Sequential edits to an antibody Fv against a carrier domain-containing protein

The target was a carrier domain-containing protein from unclassified Runella, and the binder was an antibody Fv with a heavy chain (HC) and a light chain (LC), each numbered sequentially from its first residue.

Target sequence: MVFDLVDLRQFMHRRYGIDPAKIHLGSELVADLGLDELDRIELFMYLEQRYEAIFPDESLIRYESILELIIYVVLKKMEEAIPKSPFFMAV

Starting antibody, heavy chain then light chain: VH: QVQLKQSGPGLVQPGGSLSITCTVSGFSLTSYNVHWVRQSPGKGLEWLGVINSDGSTRYNTPFTSRLSINKDNSKSQVFFKMNSLQSNDTAIYYCARTLPFPLPFMDYWGQGTLVTVSA VL: DIQMTQSPVILSVSPGERVSFSCRASQSVNFFVHWYQQRTNGSPRLLIKYAILKFSGIPSRFSGSGSGTDFTLSINSVESEDIADYYCQQNFSNPLTFGAGTKLELK

Computed backbone of the complex, before any changes:
């Protein structure tokens, strides 16, 4: 596993002033963490740069929680590394 | 308002064919996948297959020879066809949507179509 | 195929009680378990996605936990409208599979 939640907590604390204790897998970006649209765009850009991933334009309405962001990054990195994995055949 | 509305109940003779139309509203078939699931007393909830936003399909192995799923994006309709029905195919058939990869949970379901196979 | 085993078959509780539904996968499915509610004559309704995340509009009394092979759906104070069948479903591996369900009834 390559996703670093500690690093994400630190980034969000420094950038948005969010208490790291409020940042857990179930935390909702808007409802729990108070991120506005520009904050979420910046967060996605951080994740894109940090993990070499691409968030599609519809990401603002798709990813509501920390866990959903982690799942997207992890699955995207696995797809790039092992494109014929049985994991990516589950639709 | 997201909705999936299915065509009404069916009575099918053994060996016959089943056709169900799932008409969707509140979302585009070019942006979401549509799955088919049936529910029977003998096997409970059973996944049958999916038609993806790009038009590709995948079928559960026991059904590959007799199941066909198609869609018309402009009419917001998904078409389910199954051949060679037998009595154990009696079930309620549902359509349900998912986001494309990687978010494949079934967030909205149709009302179901009761299909009865009788002699 | 991955088998999803739900227990018990029936839960009987009084209003206001906490209840937990168990779901066990025959092999690890990570977080790729979803929970559905089905009322009599109704369609399945998504409650919990990815084992732990409440779906939009789901009351706060519902929660999910677990990862890997053991998963739990909980209602912290049961209400009469919660009378239904509850199903877990995995989408880690094809074919997608569901548990046999747990029926919730009130005493």
């Amino acid at each position: 596993m390559v996703f670093d939640l500690v690093d994400l907590r630190q980034f969000m604390h420094r950038r948005y002033g969010i208490d790291p204790a409020k940042i857990h897998l179930g935390s909702e970006l808007v409802a729990d963490l108070g991120l506005d649209e520009l904050d979420r765009i910046e967060l996605f850009m951080y994740l894109e740069q940090r993990y070499e991933a691409i968030f599609p334009d519809e990401s603002l309405i798709r990813y509501e929680s920390i866990l959903e962001l982690i799942i997207y990054v992890v699955l995207k990195k696995m797809e790039e590394a092992i494109p014929k994995s049985p994991f990516f055949m589950a639709v | 308002q997201v909705q999936l509305k299915q065509s009404g109940p069916g009575l099918v003779q053994p060996g016959g064919s089943l056709s169900i139309t799932c008409t969707v509203s509140g979302f585009s078939l070019t942006s979401y996948n549509v799955h088919w699931v049936r529910q029977s007393p003998g096997k409970g909830l059973e996944w049958l297959g999916v038609i993806n936003s790009d038009g590709s399909t995948r079928y559960n192995t026991p059904f590959t020879s007799r199941l066909s799923i198609n869609k018309d994006n402009s009419k917001s309709q998904v078409f389910f066809k199954m051949n060679s029905l037998q009595s154990n195919d009696t079930a309620i058939y549902y359509c349900a949507r998912t986001l494309p990869f990687p978010l494949p949970f079934m967030d909205y379901w149709g009302q179901g179509t009761l299909v009865t196979v009788s002699a | 195929d991955i088998q999803m085993t739900q227990s018990p078959v029936i839960l009987s509780v009084s209003p206001g009680e906490r209840v937990s539904f168990s779901c066990r996968a025959s092999q690890s499915v990570n977080f790729f378990v979803h929970w559905y509610q089905q009322r009599t004559n109704g369609s399945p309704r998504l409650l919990i996605k990815y084992a732990i995340l409440k779906f939009s509009g789901i009351p706060s009394r519902f929660s999910g936990s677990g990862s890997g092979t053991d998963f739990t759906l909980s209602i912290n104070s049961v209400e009469s409208e919660d009378i239904a069948d509850y199903y877990c479903q995995q989408n880690f591996s094809n074919p997608l599979t569901f548990g046999a369900g747990t029926k919730l009834e009130l005493k």

The structures were computer models, and every effect on binding reported here was likewise calculated from the modelled interface, not measured.

Trial 1 combined LC Phe31Tyr + LC Phe32Ala in CDR-L1 with LC Asn91Thr in CDR-L3. Computed binding was essentially unchanged, and the starting antibody remained the parent sequence. LC Phe31 had only grazed target Leu25 and Leu67, whereas Tyr31 settled against Leu67. LC Phe32 had lain against target Ile71 and Leu75, but Ala32 held no lasting contact, and Thr91 lost the slight touch of Asn91 on target Ala90. The pose also shifted, taking HC Phe101 from target Leu75 to Tyr63. The gain at LC 31 may have offset the loss at LC 32, though the shift leaves this uncertain.

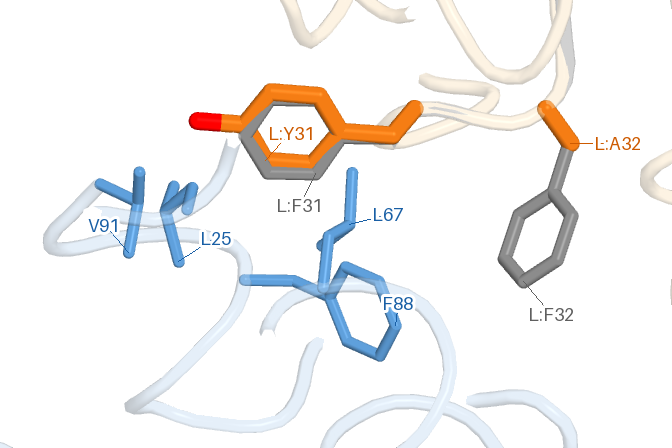
Close-up of LC Phe31Tyr and LC Phe32Ala with target Leu25, Leu67, Phe88 and Val91, the old binder laid onto the new pose; old side chains are gray, new ones orange and target residues blue. Only one of the repeated predictions is pictured each time, with dashes for its possible hydrogen bonds; the text follows the consensus of the predictions, so the two can differ.

Trial 2 joined HC Asn33Ser in CDR-H1, LC Ile52Leu in CDR-L2 and LC Asn94Tyr in CDR-L3. The predicted effect was negative, and the parent sequence stood. In the parent, HC Asn33 brushed target Val91, LC Ile52 lay against target Leu25 and Leu67, and the LC Asn94 side chain hydrogen-bonded to the backbone of target Met89 while resting on Ala90. The variant's pose was too uncertain to show what replaced these contacts. Tyr94 may have been too bulky for the place Asn94 had filled, but the three edits were not separated.

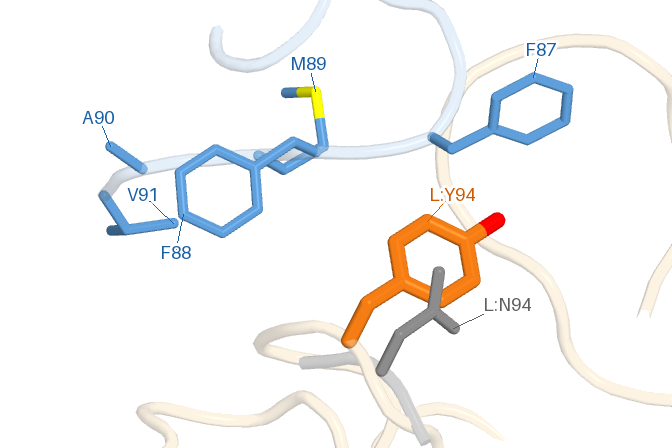
Close-up of LC Asn94Tyr with target Phe87, Phe88, Met89, Ala90 and Val91.

Trial 3 tested HC Leu99Ile + HC Leu103Ser in CDR-H3 together with LC Lys49Met in the framework and LC Leu53Phe in CDR-L2. Computed binding went down, so none of these edits was kept. LC Lys49 had formed salt bridges with target Glu64 and Glu68, beside LC Leu53 on target Ser65, Leu67 and Glu68. HC Leu99 had rested on target Arg62, while HC Leu103 had no lasting contact. The new complex could not be modelled with confidence. Uncharged Met49 cannot form a salt bridge, which probably contributed to the drop.

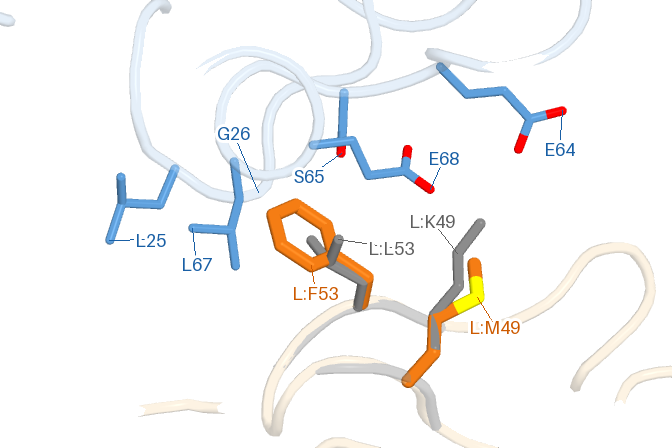
Close-up of LC Leu53Phe and LC Lys49Met with target Leu25, Gly26, Glu64, Ser65, Leu67 and Glu68, the variant laid onto the earlier design's pose.

Trial 4 made HC Arg58Tyr in CDR-H2, HC Phe101Tyr in CDR-H3 and LC Phe32Val in CDR-L1. Its predicted effect was negative, and the parent sequence was retained. HC Arg58 had lain on target Met89, HC Phe101 on target Leu75, and LC Phe32 on target Ile71 and Leu75. No reliable contacts could be read for the replacements. Tyr101 would bring a polar hydroxyl toward greasy Leu75, a possible cost, but the contribution of each edit is unknown.

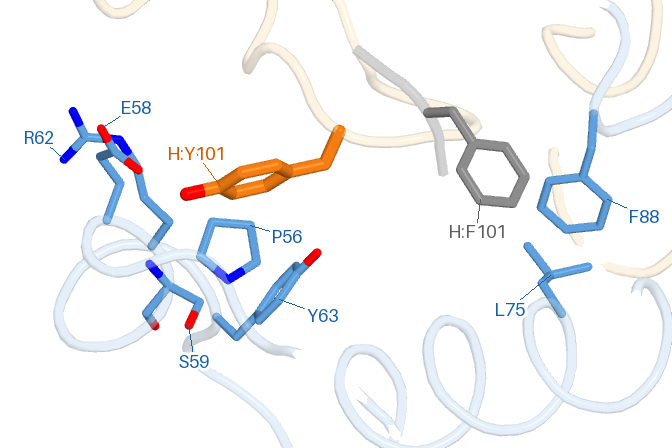
Close-up of HC Phe101Tyr with target Pro56, Glu58, Ser59, Arg62, Tyr63, Leu75 and Phe88.

Trial 5 brought together HC Phe101Ile in CDR-H3, LC Tyr50His in CDR-L2 and LC Ser93Arg + LC Asn94Tyr in CDR-L3. Computed binding fell, and the parent sequence did not change. Besides HC Phe101 on target Leu75, the edits replaced LC Tyr50, which had covered target Glu68 and Ile71, LC Ser93, which had touched Ala90 lightly, and LC Asn94 with its side-chain hydrogen bond to the Met89 backbone. The model did not settle on a dependable arrangement. Ile101 offers less surface than the aromatic ring it replaced, which may have weakened the contact with Leu75.

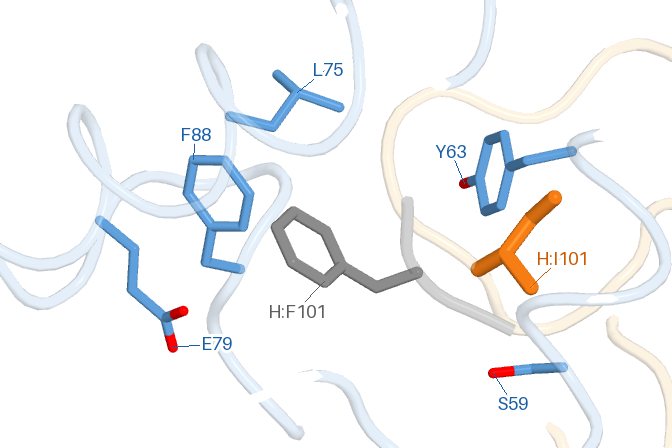
Close-up of HC Phe101Ile with target Ser59, Tyr63, Leu75, Glu79 and Phe88.

Trial 6 paired HC Leu99Phe + HC Pro100Phe in CDR-H3 with LC Tyr50Asp in CDR-L2. The predicted effect was again negative, leaving the parent sequence in place. HC Leu99 had packed against target Arg62, which HC Pro100 merely brushed, and LC Tyr50 had covered target Glu68 and Ile71. The replacement contacts could not be resolved. Asp50 would place a negative charge near the like-charged Glu68, so repulsion is a reasonable inference, although the HC edits may also have mattered.

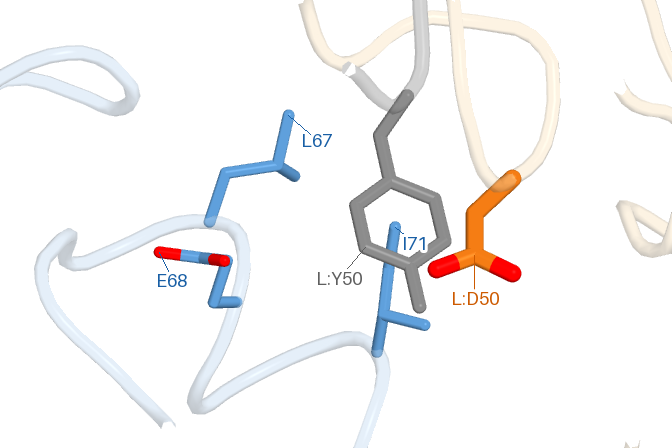
Close-up of LC Tyr50Asp with target Leu67, Glu68 and Ile71.

Trial 7 consisted of HC Arg58Phe in CDR-H2 and LC Phe32Val in CDR-L1. Computed binding decreased, and neither edit was carried forward. The parent had HC Arg58 against target Met89 and LC Phe32 against target Ile71 and Leu75; the variant's own contacts remained unclear. Val32 is smaller than Phe32 and may have covered less of the Ile71 and Leu75 surface. It had also been present in Trial 4, but always beside a change at HC 58, so the two positions cannot be told apart.

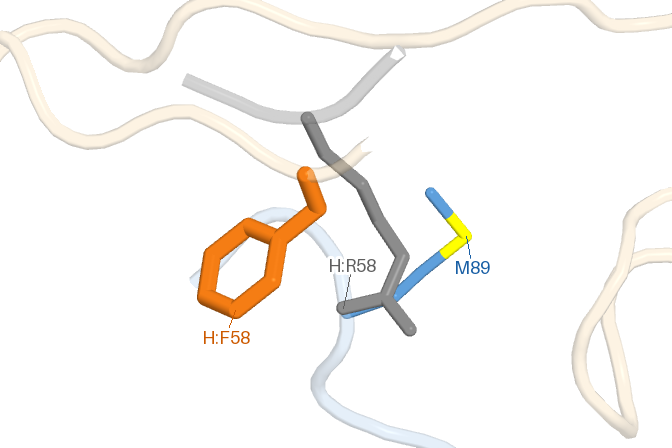
Close-up of HC Arg58Phe with target Met89.

Trial 8 placed LC Asn30Phe + LC Phe32Leu in CDR-L1. The predicted effect was strongly positive, and both edits entered the parent sequence. LC Asn30 had made no lasting contact, whereas Phe30 lay against target Ile71 and Val74. Leu32 kept the contacts of Phe32 with target Ile71 and Leu75, although HC Phe101 lost its own contact with Leu75. A likely reason for the gain is the added hydrophobic surface of Phe30 on an aliphatic patch, with Leu32 still filling its place, but the pair was tested only together.

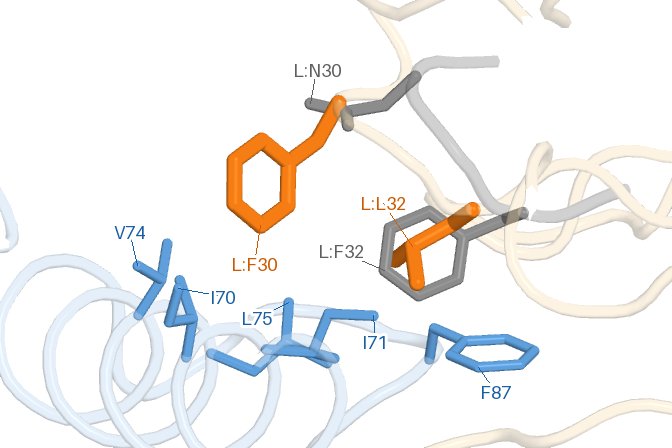
Close-up of LC Phe32Leu and LC Asn30Phe with target Ile70, Ile71, Val74, Leu75 and Phe87.

Trial 9 introduced HC Phe101Trp + HC Pro104Leu + HC Phe105Arg, all in CDR-H3. Computed binding went up, and all three edits joined the parent sequence. HC Phe101 had rested on target Glu79; Trp101 kept that contact and added Leu75 and Lys76. Leu104 reached target Val91, which Pro104 had not, while position 105 had no lasting contact before or after. Elsewhere, HC Leu103 gained target Glu68. The larger side chain of Trp101 probably helped by covering more of the target, but Leu104 may have contributed too.

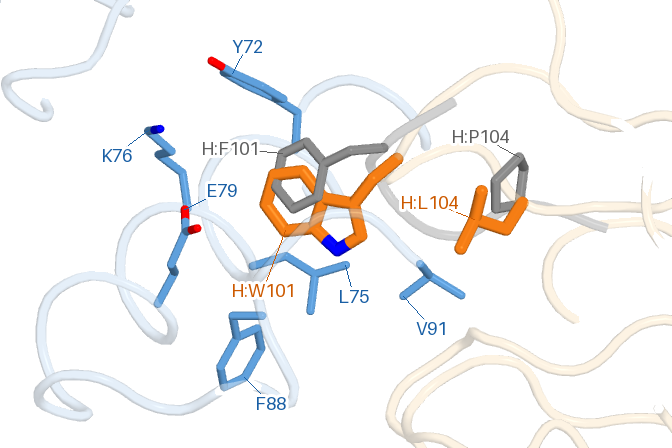
Close-up of HC Phe101Trp and HC Pro104Leu with target Tyr72, Leu75, Lys76, Glu79, Phe88 and Val91.

Trial 10 combined HC Ser31Tyr in CDR-H1 with HC Pro100Arg + HC Pro102Asp in CDR-H3. The predicted effect was negative, and the parent sequence from Trial 9 was kept. Arg100 gained a salt bridge with target Glu58 in place of Pro100's contact with target Arg62. Asp102, however, merely grazed Arg62 where Pro102 had covered target Tyr72 and Leu75, and the light touch of HC 31 moved from Arg62 to Glu58. As the pose shifted, HC Trp101 left Leu75 and Lys76 for Glu58 and Arg62. The new salt bridge probably did not repay the lost hydrophobic contacts.

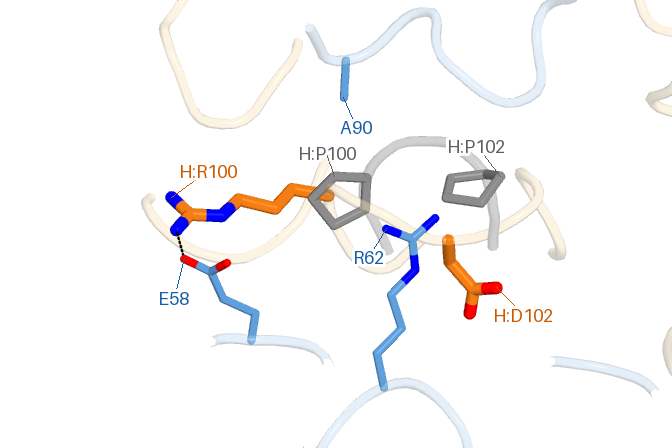
Close-up of HC Pro102Asp and HC Pro100Arg with target Glu58, Arg62 and Ala90, the old binder laid onto the new pose.

Trial 11 assembled HC Asn52Arg in CDR-H2, HC Leu99Pro in CDR-H3, LC Phe31Tyr in CDR-L1 and LC Asn94Ala in CDR-L3. Computed binding rose, and all four edits were added to the parent sequence. Arg52 brushed target Val91 much as Asn52 had, Pro99 touched target Arg62 less than Leu99 had, and Tyr31 kept target Leu25 and Leu67. Ala94 exchanged Asn94's packing on Val91 for a backbone-to-backbone hydrogen bond with target Met89. Elsewhere, the HC Ser31 backbone hydrogen-bonded to Arg62, the HC Arg58 side chain hydrogen-bonded to the Ala90 backbone, and HC Trp101 reached Ala90. Small Ala94 may have let the chains approach more closely, but no single edit can be credited.

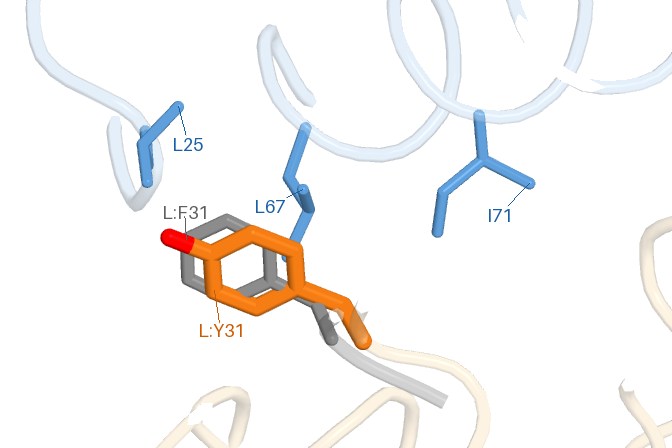
Close-up of LC Phe31Tyr with target Leu25, Leu67 and Ile71.

Trial 12 changed LC Tyr50Ile in CDR-L2 and LC Phe92Gln in CDR-L3. The predicted effect was strongly negative, so the parent sequence from Trial 11 stayed. Ile50 kept target Glu68 and Ile71 and even added Leu67. LC Phe92 had covered target Met78 and Phe88; Gln92 instead made a side-chain hydrogen bond to the Phe87 backbone, while LC Gln27 lost its own bond there. Polar Gln92 may have been a poor substitute for the aromatic ring, but the contacts do not fully explain so large a drop.

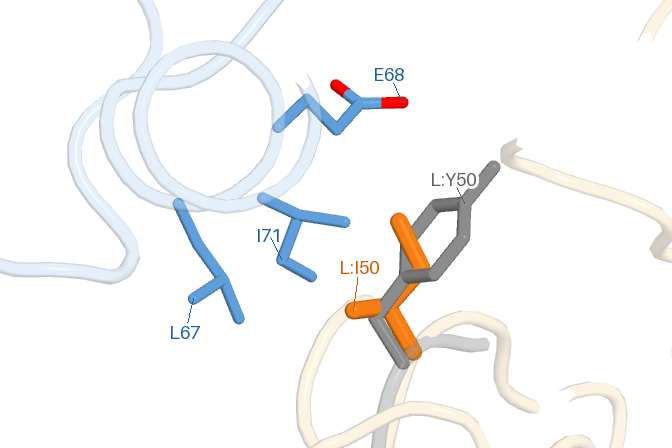
Close-up of LC Tyr50Ile with target Leu67, Glu68 and Ile71.

Trial 13 put HC Pro100Met + HC Pro102Ile in CDR-H3 alongside LC Leu32Tyr in CDR-L1 and LC Ile52Asp in CDR-L2. Computed binding dropped sharply, and the parent sequence was unaltered. HC Pro100 had lain on target Arg62, HC Pro102 on Ile71, Tyr72 and Leu75, LC Leu32 on Ile71 and Leu75, and LC Ile52 on Leu25 and Leu67. What became of these contacts could not be judged. Asp52 would put a charge against two leucines, a likely penalty, though its share is unknown.

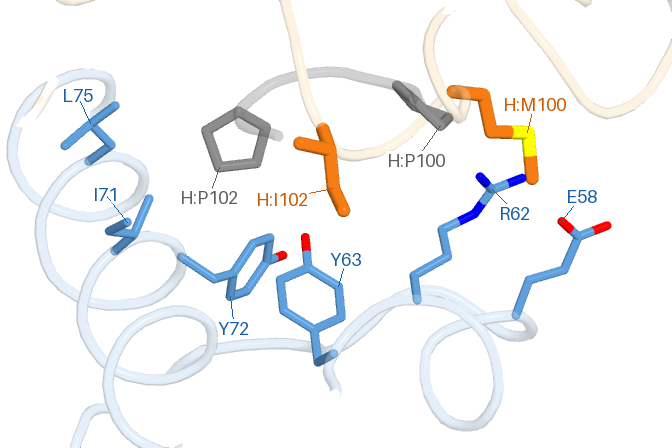
Close-up of HC Pro102Ile and HC Pro100Met with target Glu58, Arg62, Tyr63, Ile71, Tyr72 and Leu75, the variant laid onto the earlier design's pose.

Trial 14 carried HC Leu104Arg in CDR-H3, LC Tyr31Phe in CDR-L1 and LC Phe92Val in CDR-L3. The predicted effect was strongly negative, and the parent sequence held. Arg104 still lay on target Val91, and Phe31 still met Leu25 and Leu67. Val92 exchanged target Met78 and Phe88 for Phe87. The HC Ser31 backbone bond to Arg62 was lost, as were the contacts of HC Trp101 with Ala90 and HC Pro102 with Ile71. Smaller Val92 may have left part of the surface uncovered, which accounts for the drop only in part.

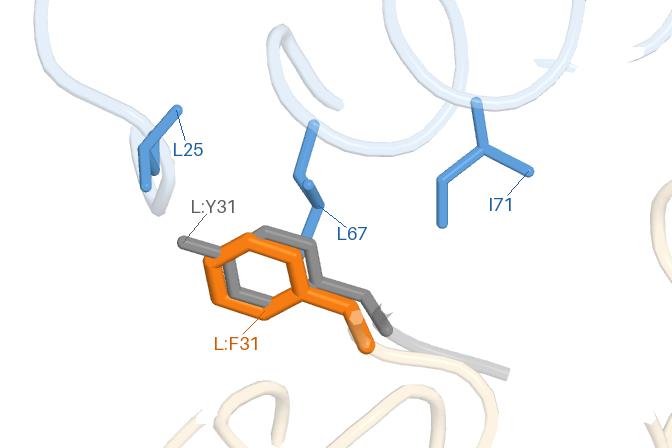
Close-up of LC Tyr31Phe with target Leu25, Leu67 and Ile71.

Trial 15 linked HC Leu103Phe in CDR-H3 with LC Phe30Thr in CDR-L1. Computed binding fell steeply, and both edits were dropped. HC Leu103 had packed against target Arg62, Tyr63 and Glu68, and LC Phe30 against Ile70, Ile71, Val74 and Leu75. The variant's interface was not modelled clearly enough to follow either residue. Thr30 is smaller and more polar than Phe30, so it probably suited the aliphatic patch less well, but the bulkier Phe103 may also have done harm.

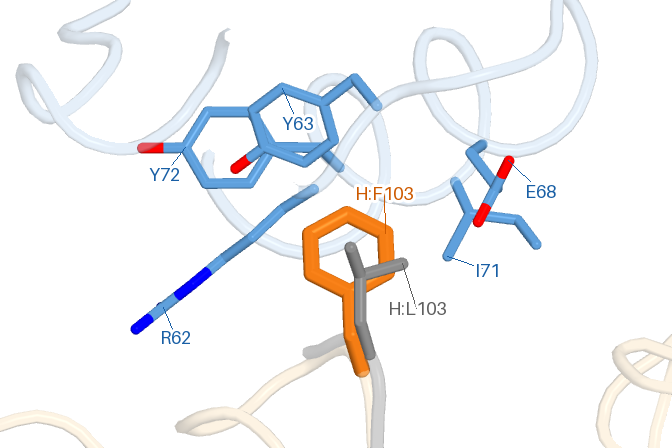
Close-up of HC Leu103Phe with target Arg62, Tyr63, Glu68, Ile71 and Tyr72.

Trial 16 set LC Leu53Met in CDR-L2 beside LC Phe92Leu + LC Ala94Lys in CDR-L3. The predicted effect was negative, and the parent sequence persisted. Met53 kept target Leu67 and gained Ser65 but lost Gly26 and Glu68. Leu92 kept Phe88 but not Met78, whereas Lys94 retained the backbone bond with Met89 and also packed against it. The side-chain hydrogen bonds of LC Gln27 to the Phe87 backbone and LC Ser93 to the Met89 backbone disappeared, and their loss plausibly contributed.

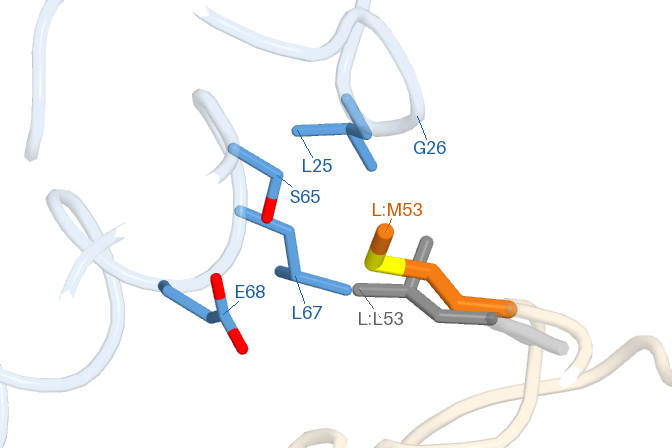
Close-up of LC Leu53Met with target Leu25, Gly26, Ser65, Leu67 and Glu68.

Trial 17 applied HC Arg52Trp in CDR-H2, HC Trp101Phe + HC Arg105Phe in CDR-H3 and LC Leu32Phe in CDR-L1. Computed binding went down by a large margin, and the parent sequence was not replaced. Phe101 kept target Leu75 and gained Phe88 but lost Lys76, Glu79, Ala90 and Val91. HC Arg105 had formed a salt bridge with target Glu68, which Phe105 only grazed. Trp52 lost a slight touch on Val91, and Phe32 kept Ile71 and Leu75. The hydrogen bonds of HC Ser31 and HC Arg58 also vanished. The smaller ring at 101 and the missing charge at 105 probably both cost binding in the model.

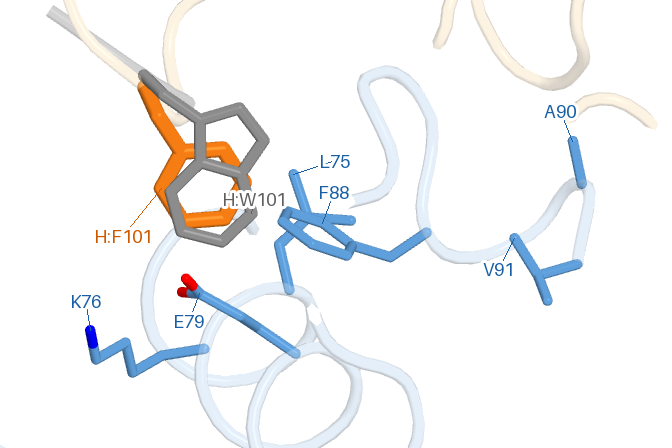
Close-up of HC Trp101Phe with target Leu75, Lys76, Glu79, Phe88, Ala90 and Val91.

Trial 18 comprised LC Phe30Asn in CDR-L1 and LC Ala94Asn in CDR-L3, restoring the starting residue at each position. The predicted effect was strongly negative, and the parent sequence was kept. Asn30 held none of Phe30's contacts with target Ile70, Ile71, Val74 and Leu75. Asn94 packed on Ala90 but lost the backbone bond with Met89, and the side-chain bonds of HC Arg58 and LC Gln27 went as well. Polar Asn30 probably could not replace the hydrophobic cover of Phe30, though Asn94 may share the blame.

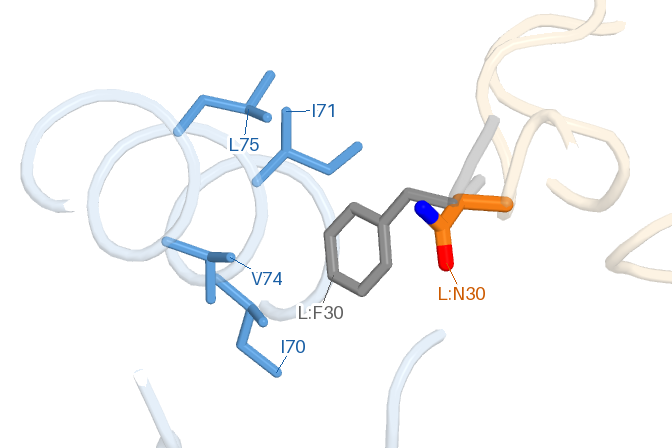
Close-up of LC Phe30Asn with target Ile70, Ile71, Val74 and Leu75.

The best design overall was therefore the parent sequence set in Trial 11, with computed binding far above that of the starting antibody. It carried HC Asn52Arg + Leu99Pro + Phe101Trp + Pro104Leu + Phe105Arg and LC Asn30Phe + Phe31Tyr + Phe32Leu + Asn94Ala.

Final antibody, heavy chain then light chain: VH: QVQLKQSGPGLVQPGGSLSITCTVSGFSLTSYNVHWVRQSPGKGLEWLGVIRSDGSTRYNTPFTSRLSINKDNSKSQVFFKMNSLQSNDTAIYYCARTPPWPLLRMDYWGQGTLVTVSA VL: DIQMTQSPVILSVSPGERVSFSCRASQSVFYLVHWYQQRTNGSPRLLIKYAILKFSGIPSRFSGSGSGTDFTLSINSVESEDIADYYCQQNFSAPLTFGAGTKLELK

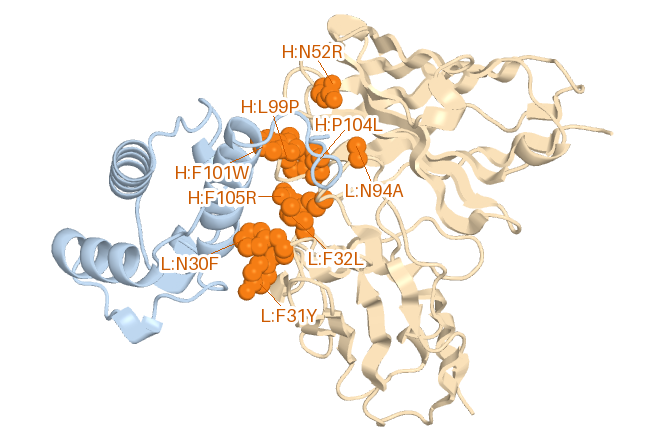
The whole final complex, with the target in pale blue, the binder in pale orange and the side chains that differ from the start as orange spheres.

For this target, the predictions favored hydrophobic side chains over the helical patch of Ile70, Ile71, Val74 and Leu75. LC 30 suited Phe, with Asn and Thr both appearing in weaker combinations, and LC 32 suited Leu. HC 101 favored the broad Trp over Phe, Tyr or Ile, and HC Pro102 was best left alone. Around target Leu25 and Leu67, LC Ile52 and Leu53 were worth keeping, while LC 31 accepted either Tyr or Phe as far as contacts show. LC Phe92 covered Met78 and Phe88, and Gln, Val and Leu there all came with losses.

Charge appeared useful where it met the target's acidic residues: LC Lys49 with Glu64 and Glu68, and HC Arg105 with Glu68. LC Tyr50 was also best kept beside Glu68. Near the target's Met89 and Ala90, the predictions favored Arg at HC 58 and small Ala at LC 94, where Tyr, Lys and a return to Asn all accompanied declines. The changes to avoid were acidic residues at LC 50, LC 52 or HC 102, polar replacements at LC 30, and the loss of positive charge at LC 49 or HC 105. Because nearly every edit was tested in company, these remain preferences drawn from combinations, not proven effects of single residues.